A phenylalanine, flanked by isoleucines on neighbouring beta strands, lay at the centre of the site in this design run. The target was a surface-adhesin E family protein from Achromobacter, possibly just one domain of it, and the binder was a 64-residue minibinder. Every structure and binding effect described here was predicted by computer, and none was measured.

Target sequence: MKGRKTIGAILLLAGSSAFATDWVELGSTERMTISIGVDQATRSGDTVVAFFRTDYSPAMTSSDSPPYDRSQIEIRVNCADLSMRAVETTYFMNERAIGSKPLTKSDEHFVLRSVGYRIERLAC

Starting binder: MERIYPEEKLVKIGREAFEEFLKEMKENGKNGKLFPPDYENDPKYLEYIAQKIYVSIIDYLIEQ

The two are predicted to dock like this:
């Protein structure tokens, strides 16, 4: 907007300012860079919610789907049993959202490493 | 009461967790090859690696 405030004068673009996201890079490999949504790592009761972003270089391509260079994922942790689930992944190409989907059972396999020996419950 | 950590601590812990993930991958005999040629362009594999990294970061955050 021409110096004009949008509805986003209080927010960036994602509609609600409560979900305006500041992404901070945590690290990178040769194919992917991982960032966390720092304002969105929150707890409510026994549920911890965190948002991650992966930037792929080069963009991911396949014959079965549109190409994407970024994914954003919501992960929920149940602090009562230390389980985690991937709730939803949103895919982007050139910063434009191109789709999202709930994650499947195979994506929930990461629960085992946090069980039993995590005696320091600082986040939980 | 909504945030797990102050931003600076969250970032510090997250970066430490990422480094621990890379160290574990090397120690598990991957020969430093997170992306072997057969899989380096396979979307399923790359999404799987990203998920393992997210889990490692969350495990580290919970442990703190």
């Amino acid at each position: 907007m021409k110096g004009r405030k949008t509805i986003g004068a209080i927010l960036l673009l994602a509609g609600s300012s409560a979900f305006a996201t500041d992404w901070v890079e945590l690290g990178s490999t040769e194919r992917m860079t991982i960032s966390i949504g720092v304002d969105q790592a929150t707890r409510s009761g026994d549920t911890v919610v965190a948002f991650f972003r992966t930037d792929y270089s080069p963009a991911m391509t396949s014959s079965d789907s549109p190409p994407y260079d970024r994914s954003q994922i919501e992960i929920r942790v149940n602090c009562a049993d230390l389980s985690m689930r991937a709730v939803e992944t949103t895919y982007f190409m050139n910063e434009r959202a191109i789709g999202s989907k709930p994650l499947t059972k195979s994506d929930e396999h990461f629960v085992l490493r946090s069980v039993g020996y995590r005696i320091e419950r600082l986040a939980c | 009461m909504e945030r797990i950590y102050p931003e600076e601590k969250l970032v510090k812990i997250g970066r430490e967790a990422f480094e621990e993930f890379l160290k574990e991958m090397k120690e598990n005999g991957k020969n430093g090859k997170l992306f072997p040629p057969d899989y380096e362009n396979d979307p399923k594999y790359l999404e799987y690696i990203a998920q393992k990294i997210y889990v490692s970061i969350i495990d580290y955050l919970i442990e703190q």

In the starting model, the binder's second helix lay across the target's Phe52, Ile34, Ile73 and Ile75. Its first helix met the target around Leu26, and its N-terminal tail ran alongside target residues 41 to 43. A script made each variant from the parent sequence, meaning the best design so far.

Bearing Y54M, the binder was predicted to bind less strongly. Its Tyr54 had nestled against the target's Ile34, Phe52, Ile73 and Ile75 while hydrogen bonding to Thr54. Methionine, with neither ring nor hydroxyl, gave up Ile34 and the hydrogen bond. The binder also shifted, and its tail lost backbone bonds to the target.

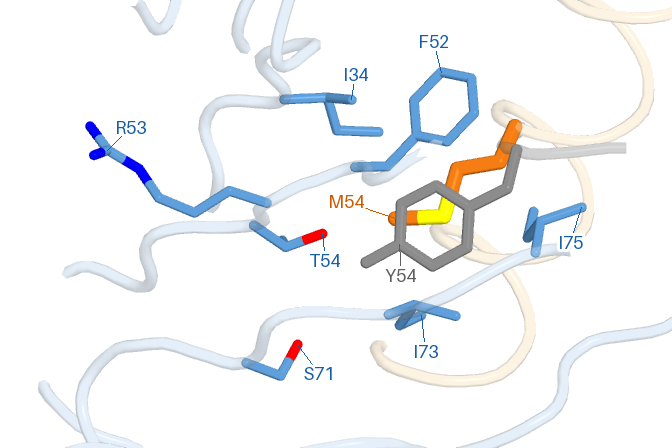
Y54M beside the target's Ile34, Phe52, Thr54 and Ile73, with the old side chain gray, the new one orange and target residues blue. Dashes in these pictures mark polar contacts in a single prediction; the text follows the consensus of the predictions, so the two can differ.

In our computational screen, L61R weakened binding sharply. The binder's Leu61, in the second helix, had only grazed the target's Ile36, and arginine found no stable partner. Contacts elsewhere, with the target's Leu26, Arg31 and Val77, disappeared. A charge may be awkward beside this hydrophobic surface, though the local contacts explain little.

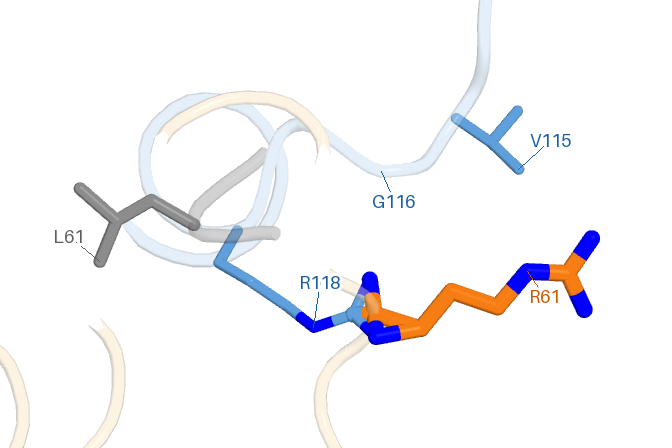
L61R near the target's Val115, Gly116 and Arg118, with the old binder laid onto the new pose.

A variant carrying F35E, A50N and Q64L fell far below the parent sequence in predicted binding. The binder's Phe35 had covered the target loop from Thr29 to Met32, and glutamate let go of it. Asn50 gained a hydrogen bond to the target's Tyr56, while binder position 64 stayed out of contact. Losing the aromatic cover is a plausible cause, but it was not tested alone.

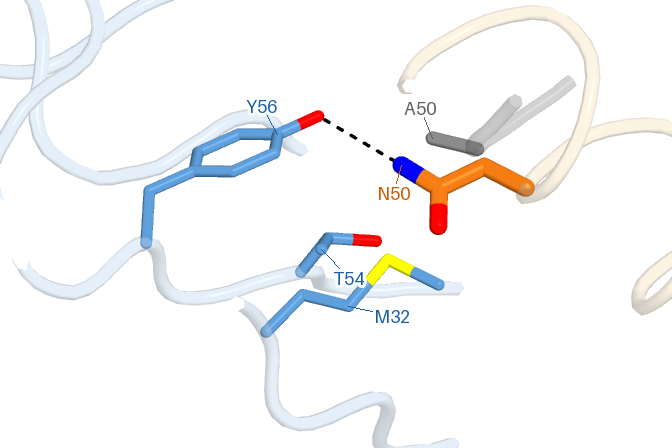
A50N with the target's Met32, Thr54 and Tyr56.

With R3H and L61Q, the binder was expected to hold the target less tightly. In the tail, histidine traded Arg3's salt bridge with the target's Asp39 for a backbone bond to Arg43, and the neighbouring backbone pairings rearranged. The binder's Gln61 reached the target's Leu122, but the new contacts evidently did not make up the difference.

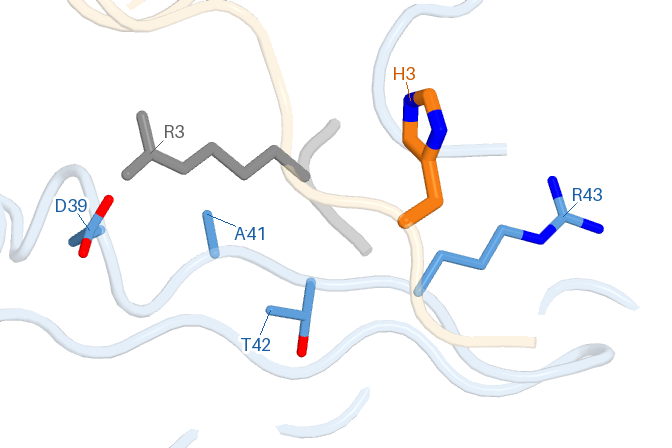
R3H alongside the target's Asp39, Ala41, Thr42 and Arg43.

The combination of Y54W and I58L was predicted to weaken binding. Both second-helix residues stayed on the hydrophobic patch, but tryptophan lost the target's Ile34 and the bond to Thr54, and leucine lost Val77. Shape seemed to matter here as well as greasiness.

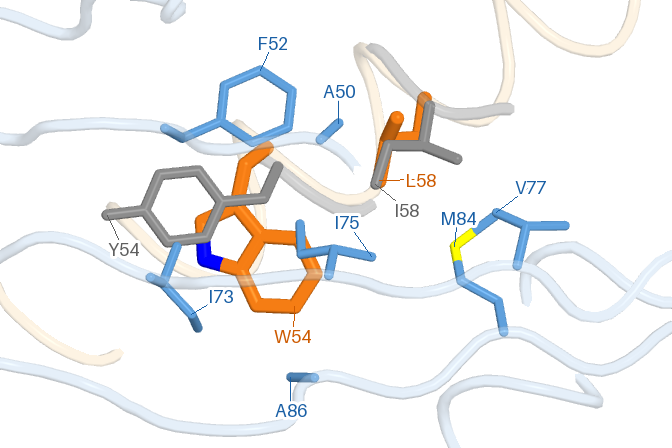
Y54W and I58L against the target's Phe52, Ile73, Ile75, Val77 and Met84.

A binder carrying I4H and E63S outperformed the parent sequence in predicted binding. His4 still touched the target's Thr42 but lacked isoleucine's contact with Ala41, and the tail slid by one residue, so that binder residues 3 and 5 made the backbone bonds. Ser63, like the glutamate before it, only brushed the target near Leu122. The contacts offered no clear reason for the gain. Both changes were carried forward.

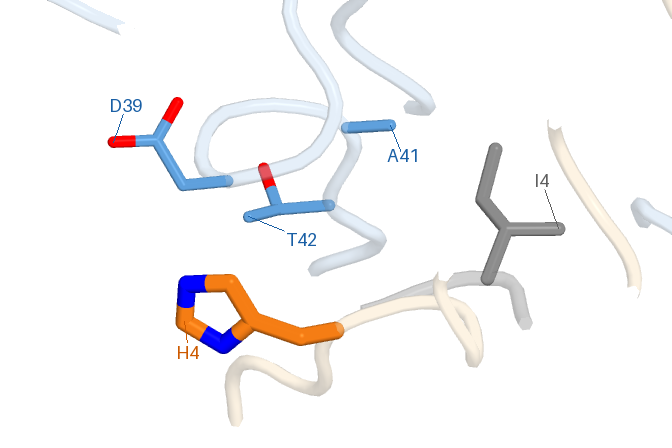
I4H near the target's Asp39, Ala41 and Thr42, with the old binder laid onto the new pose.

Bearing L10M and I53K, the binder was predicted to bind far less strongly, and it could not be placed reliably on the target. Its first-helix Leu10 had rested on the target's Ile36 and Val38, and its second-helix Ile53 on Ile34. Burying a lysine there would probably be costly, although the methionine may have contributed.

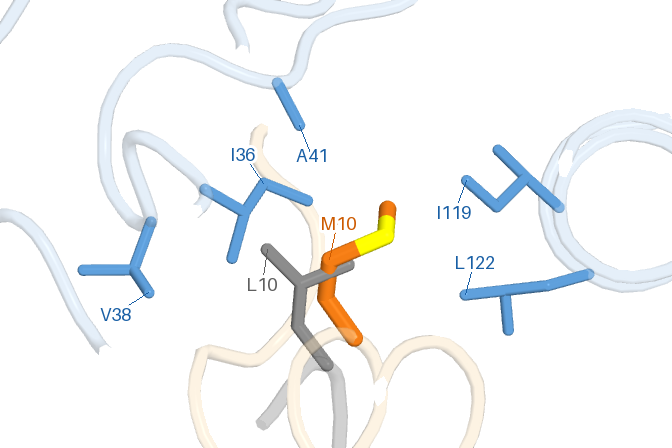
L10M with the target's Ile36, Val38 and Ala41.

Our screen predicted that L46A with E47L would weaken binding. Early in the second helix, Leu46 had reached the target's Arg31, Met32 and Met60, whereas the short alanine met only Tyr56. Leucine at binder position 47 could not replace glutamate's hydrogen bonds to the target's Tyr68 and Tyr91, and the binder moved on the surface.

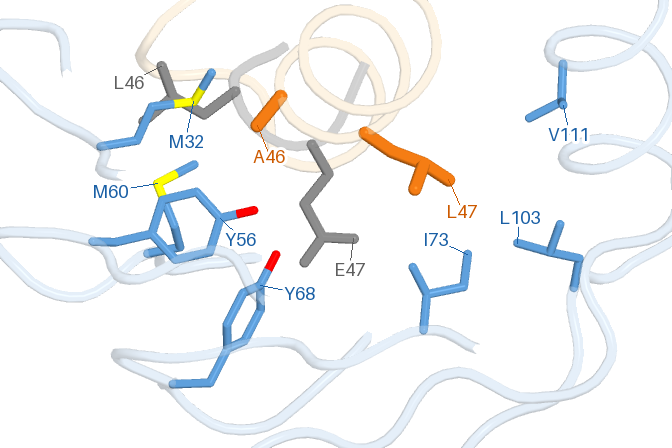
L46A and E47L among the target's Met32, Tyr56, Met60 and Tyr68.

A variant with R3A, G14F and A50V trailed the parent sequence badly in modelled binding and gave no trustworthy complex. The binder's Arg3 had bonded to the target's Arg43 through its backbone, which alanine could also do. Its Gly14 and Ala50 had sat just off the target's Leu26 and Met32, respectively, so larger side chains may have crowded the helices.

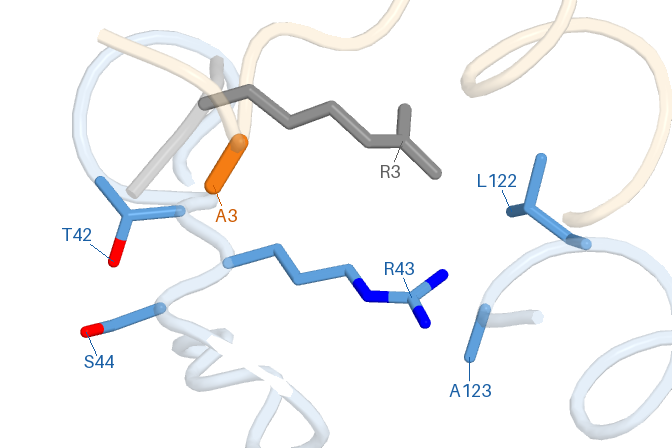
R3A beside the target's Thr42, Arg43 and Ser44.

Given Y54M alone, the current parent sequence was predicted to bind much less strongly. This time methionine kept the target's Ile34, Phe52 and Ile73 but lost Ile75. The bond to the target's Thr54 vanished again, suggesting that tyrosine's hydroxyl was part of its value.

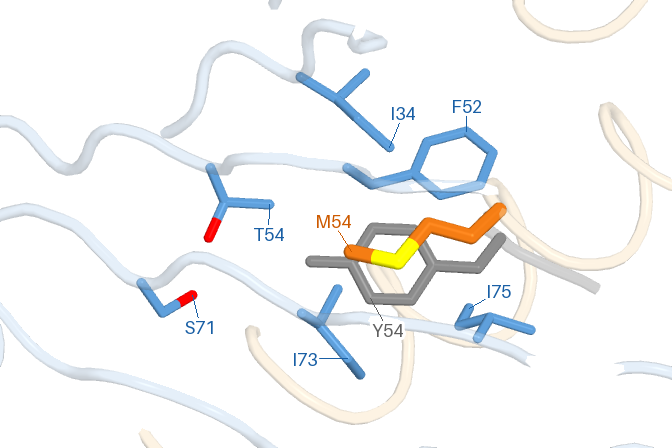
Y54M with the target's Ile34, Phe52, Thr54, Ile73 and Ile75.

In the calculations, F18L weakened binding. From the first helix, Phe18 had spanned the target's Leu26 to Thr29 and also touched Ile34. Leucine kept Gly27 through Thr29 but missed both hydrophobic side chains, and the binder shifted. A broad ring probably suits the flat surface around a glycine.

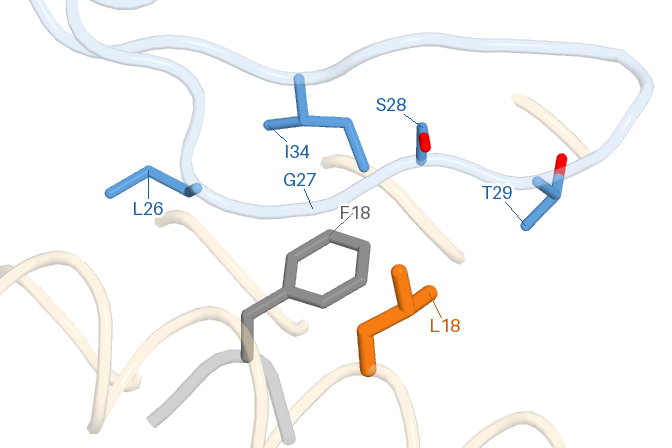
F18L over the target's Leu26, Gly27, Ser28, Thr29 and Ile34.

The variant carrying R3P, Q51N and D59K surpassed the parent sequence in predicted binding. Proline kept the backbone bond to the target's Arg43 and packed against it, while removing a positive charge from its vicinity. In the second helix, Asn51 gave up glutamine's contact with the target's Phe110, and Lys59 approached the like-charged Arg121, where aspartate had made no lasting contact. Less repulsion at the tail may have helped, but no change was isolated. All three were kept.

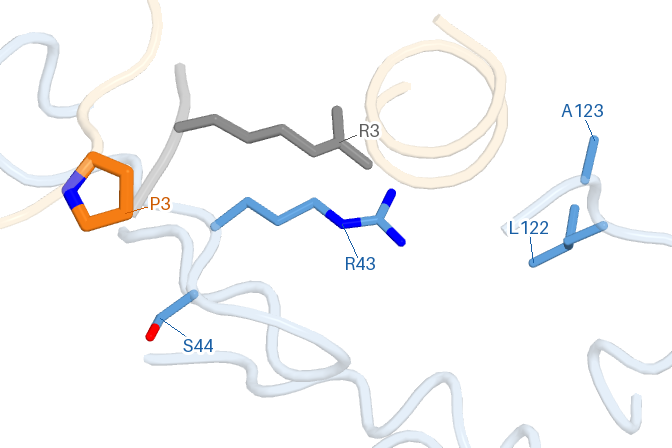
R3P next to the target's Arg43, Ser44, Leu122 and Ala123.

Bearing H4I, which restored the starting residue, the binder was predicted to bind more strongly. Histidine had touched only the target's Thr42. Isoleucine packed against Ala41, Thr42, Arg43 and Val48 and regained the backbone bond to Ala41, while the binder's Met1 settled onto the target. A beta-branched, hydrophobic residue is well suited to such strand-like pairing. The change was retained, and it hinted that E63S had supplied the earlier gain.

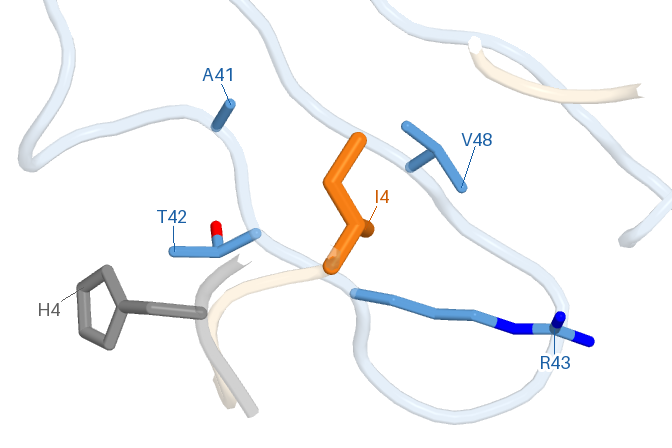
H4I against the target's Ala41, Thr42, Arg43 and Val48, with the old binder laid onto the new pose.

Our screen predicted a large loss of binding for E19K, I53V and Y54M together. Binder position 19 stayed clear of the target, and Val53 still met the target's Ile34. Met54, however, lost Ile34 and the bond to Thr54, and the binder shifted. That matched the earlier methionine variants, without clearing the other two changes.

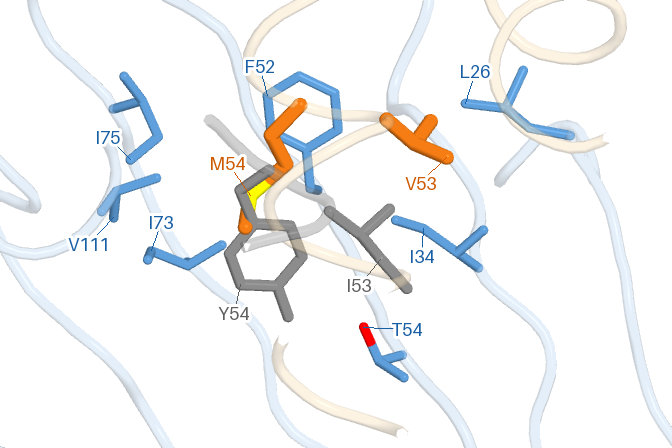
Y54M and I53V near the target's Ile34, Phe52, Thr54 and Ile73.

A binder carrying K52Y underperformed the parent sequence in computed binding. Neither side chain at this second-helix position engaged the target, yet the binder's Phe18, Leu34 and Phe35 all lost the target's Thr29. The effect was presumably indirect, and the contacts did not reveal its route.

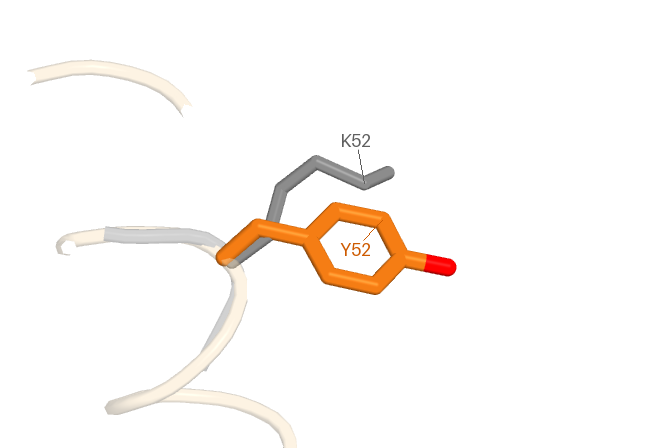
K52Y, with no target residue close enough to be drawn.

With E2P, L22P and S63E, predicted binding was far weaker, and no dependable placement emerged. The binder's Glu2 had made a backbone bond to the target's Arg43, Leu22 had skimmed Ser28 and Thr29, and Ser63 had rested on Tyr117. Proline lacks a backbone NH, so it could have disrupted the tail's pairing or broken the first helix.

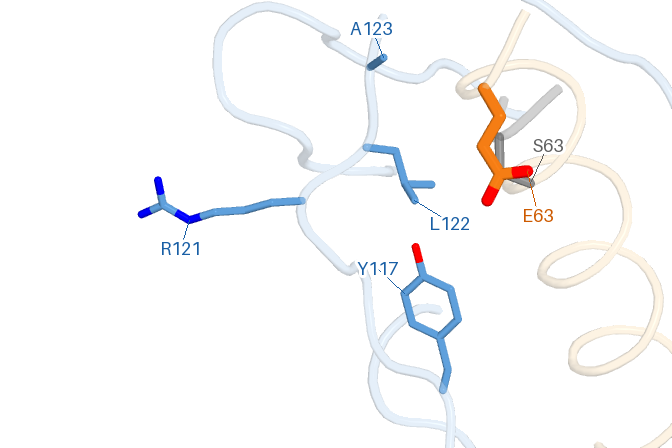
S63E near the target's Tyr117, Arg121, Leu122 and Ala123.

In the screen, I4V, F18L and Y54W were together predicted to weaken binding greatly, leaving the complex unresolved. They altered the binder's contacts with the target's Ala41, Gly27 and Phe52 regions all at once. F18L had already lowered predicted binding alone, so valine's part remained unknown.

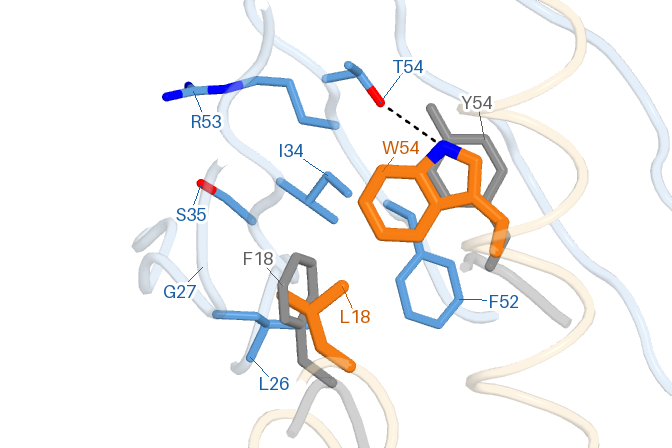
Y54W and F18L with the target's Leu26, Gly27, Ile34, Phe52 and Thr54.

The variant with E7H and L22A lagged far behind the parent sequence in predicted binding. In the first helix, His7 kept glutamate's packing on the target's Val38 and added hydrogen bonds to that residue's backbone and to Asp39. Ala22 lost leucine's light touch on the target's Ser28 and Thr29, and the binder's Phe18 also left Thr29. Leu22 may have supported the binder's own core, since the contacts alone hardly explain the drop.

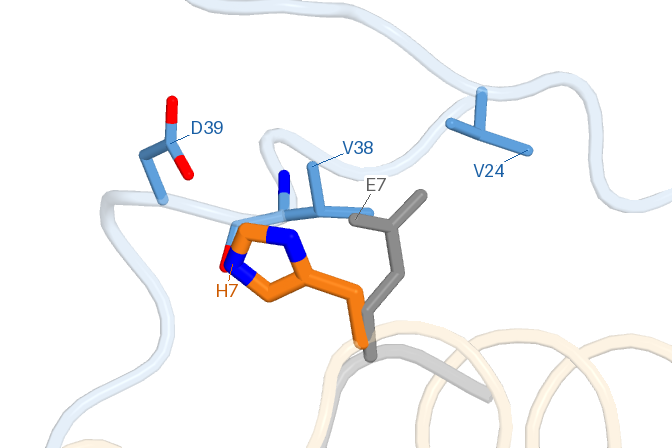
E7H beside the target's Val24, Val38 and Asp39.

Bearing R15E, E40A and Y54H, the binder was predicted to bind far less strongly, with no credible bound arrangement. Its Arg15 had hydrogen bonded to the backbone of the target's Glu25, which glutamate would be poorly equipped to do. Its Glu40 had bonded to the target's Arg31 through the backbone, and histidine offered a smaller, more polar ring than Tyr54. The effects could not be separated.

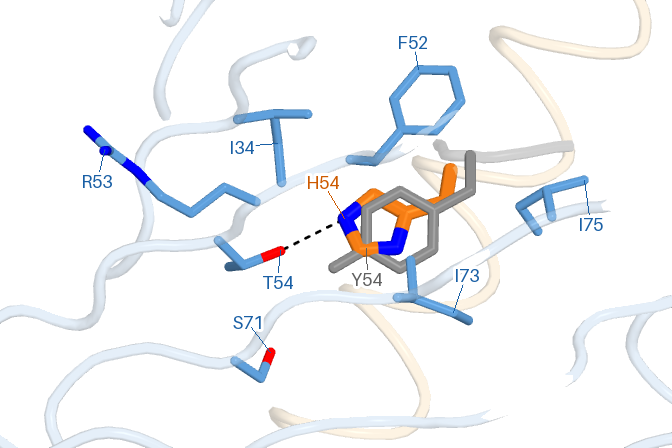
Y54H among the target's Ile34, Phe52, Thr54, Ile73 and Ile75.

The best design overall was the variant that restored Ile4. It differed from the start by R3P, Q51N, D59K and E63S, and it was predicted to bind far better, with a confidently modelled interface. In that model, the binder's Lys59 lay against the target's Leu112, Val115 and Tyr117.

Final binder: MEPIYPEEKLVKIGREAFEEFLKEMKENGKNGKLFPPDYENDPKYLEYIANKIYVSIIKYLISQ

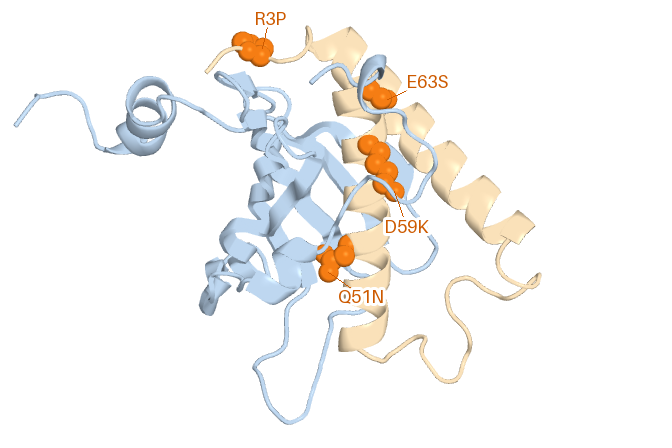
The whole final complex, with the target pale blue, the binder pale orange and side chains that differ from the start as orange spheres.

For this target, the predictions favored a tyrosine at binder position 54, covering the patch around the target's Phe52 and hydrogen bonding to Thr54, with isoleucines at binder positions 53 and 58 nearby. They favored phenylalanine at binder position 18 over the target's Gly27, and isoleucine over histidine at position 4, where the tail paired with the target's backbone. With less certainty, because they were changed only in combination, they supported keeping the binder's hydrophobic Leu10, Phe35 and Leu46 and its hydrogen-bonding Arg15 and Glu47. Pro3, Asn51, Lys59 and Ser63 belonged to the preferred binder, though none was tested singly.

The predictions argued against replacing the binder's Tyr54, putting arginine at position 61 or tyrosine at 52, and, more tentatively, against charges on the hydrophobic face, bulk at positions 14 and 50, or proline in mid-helix. New hydrogen bonds at the rim did not rescue variants that gave up packing elsewhere.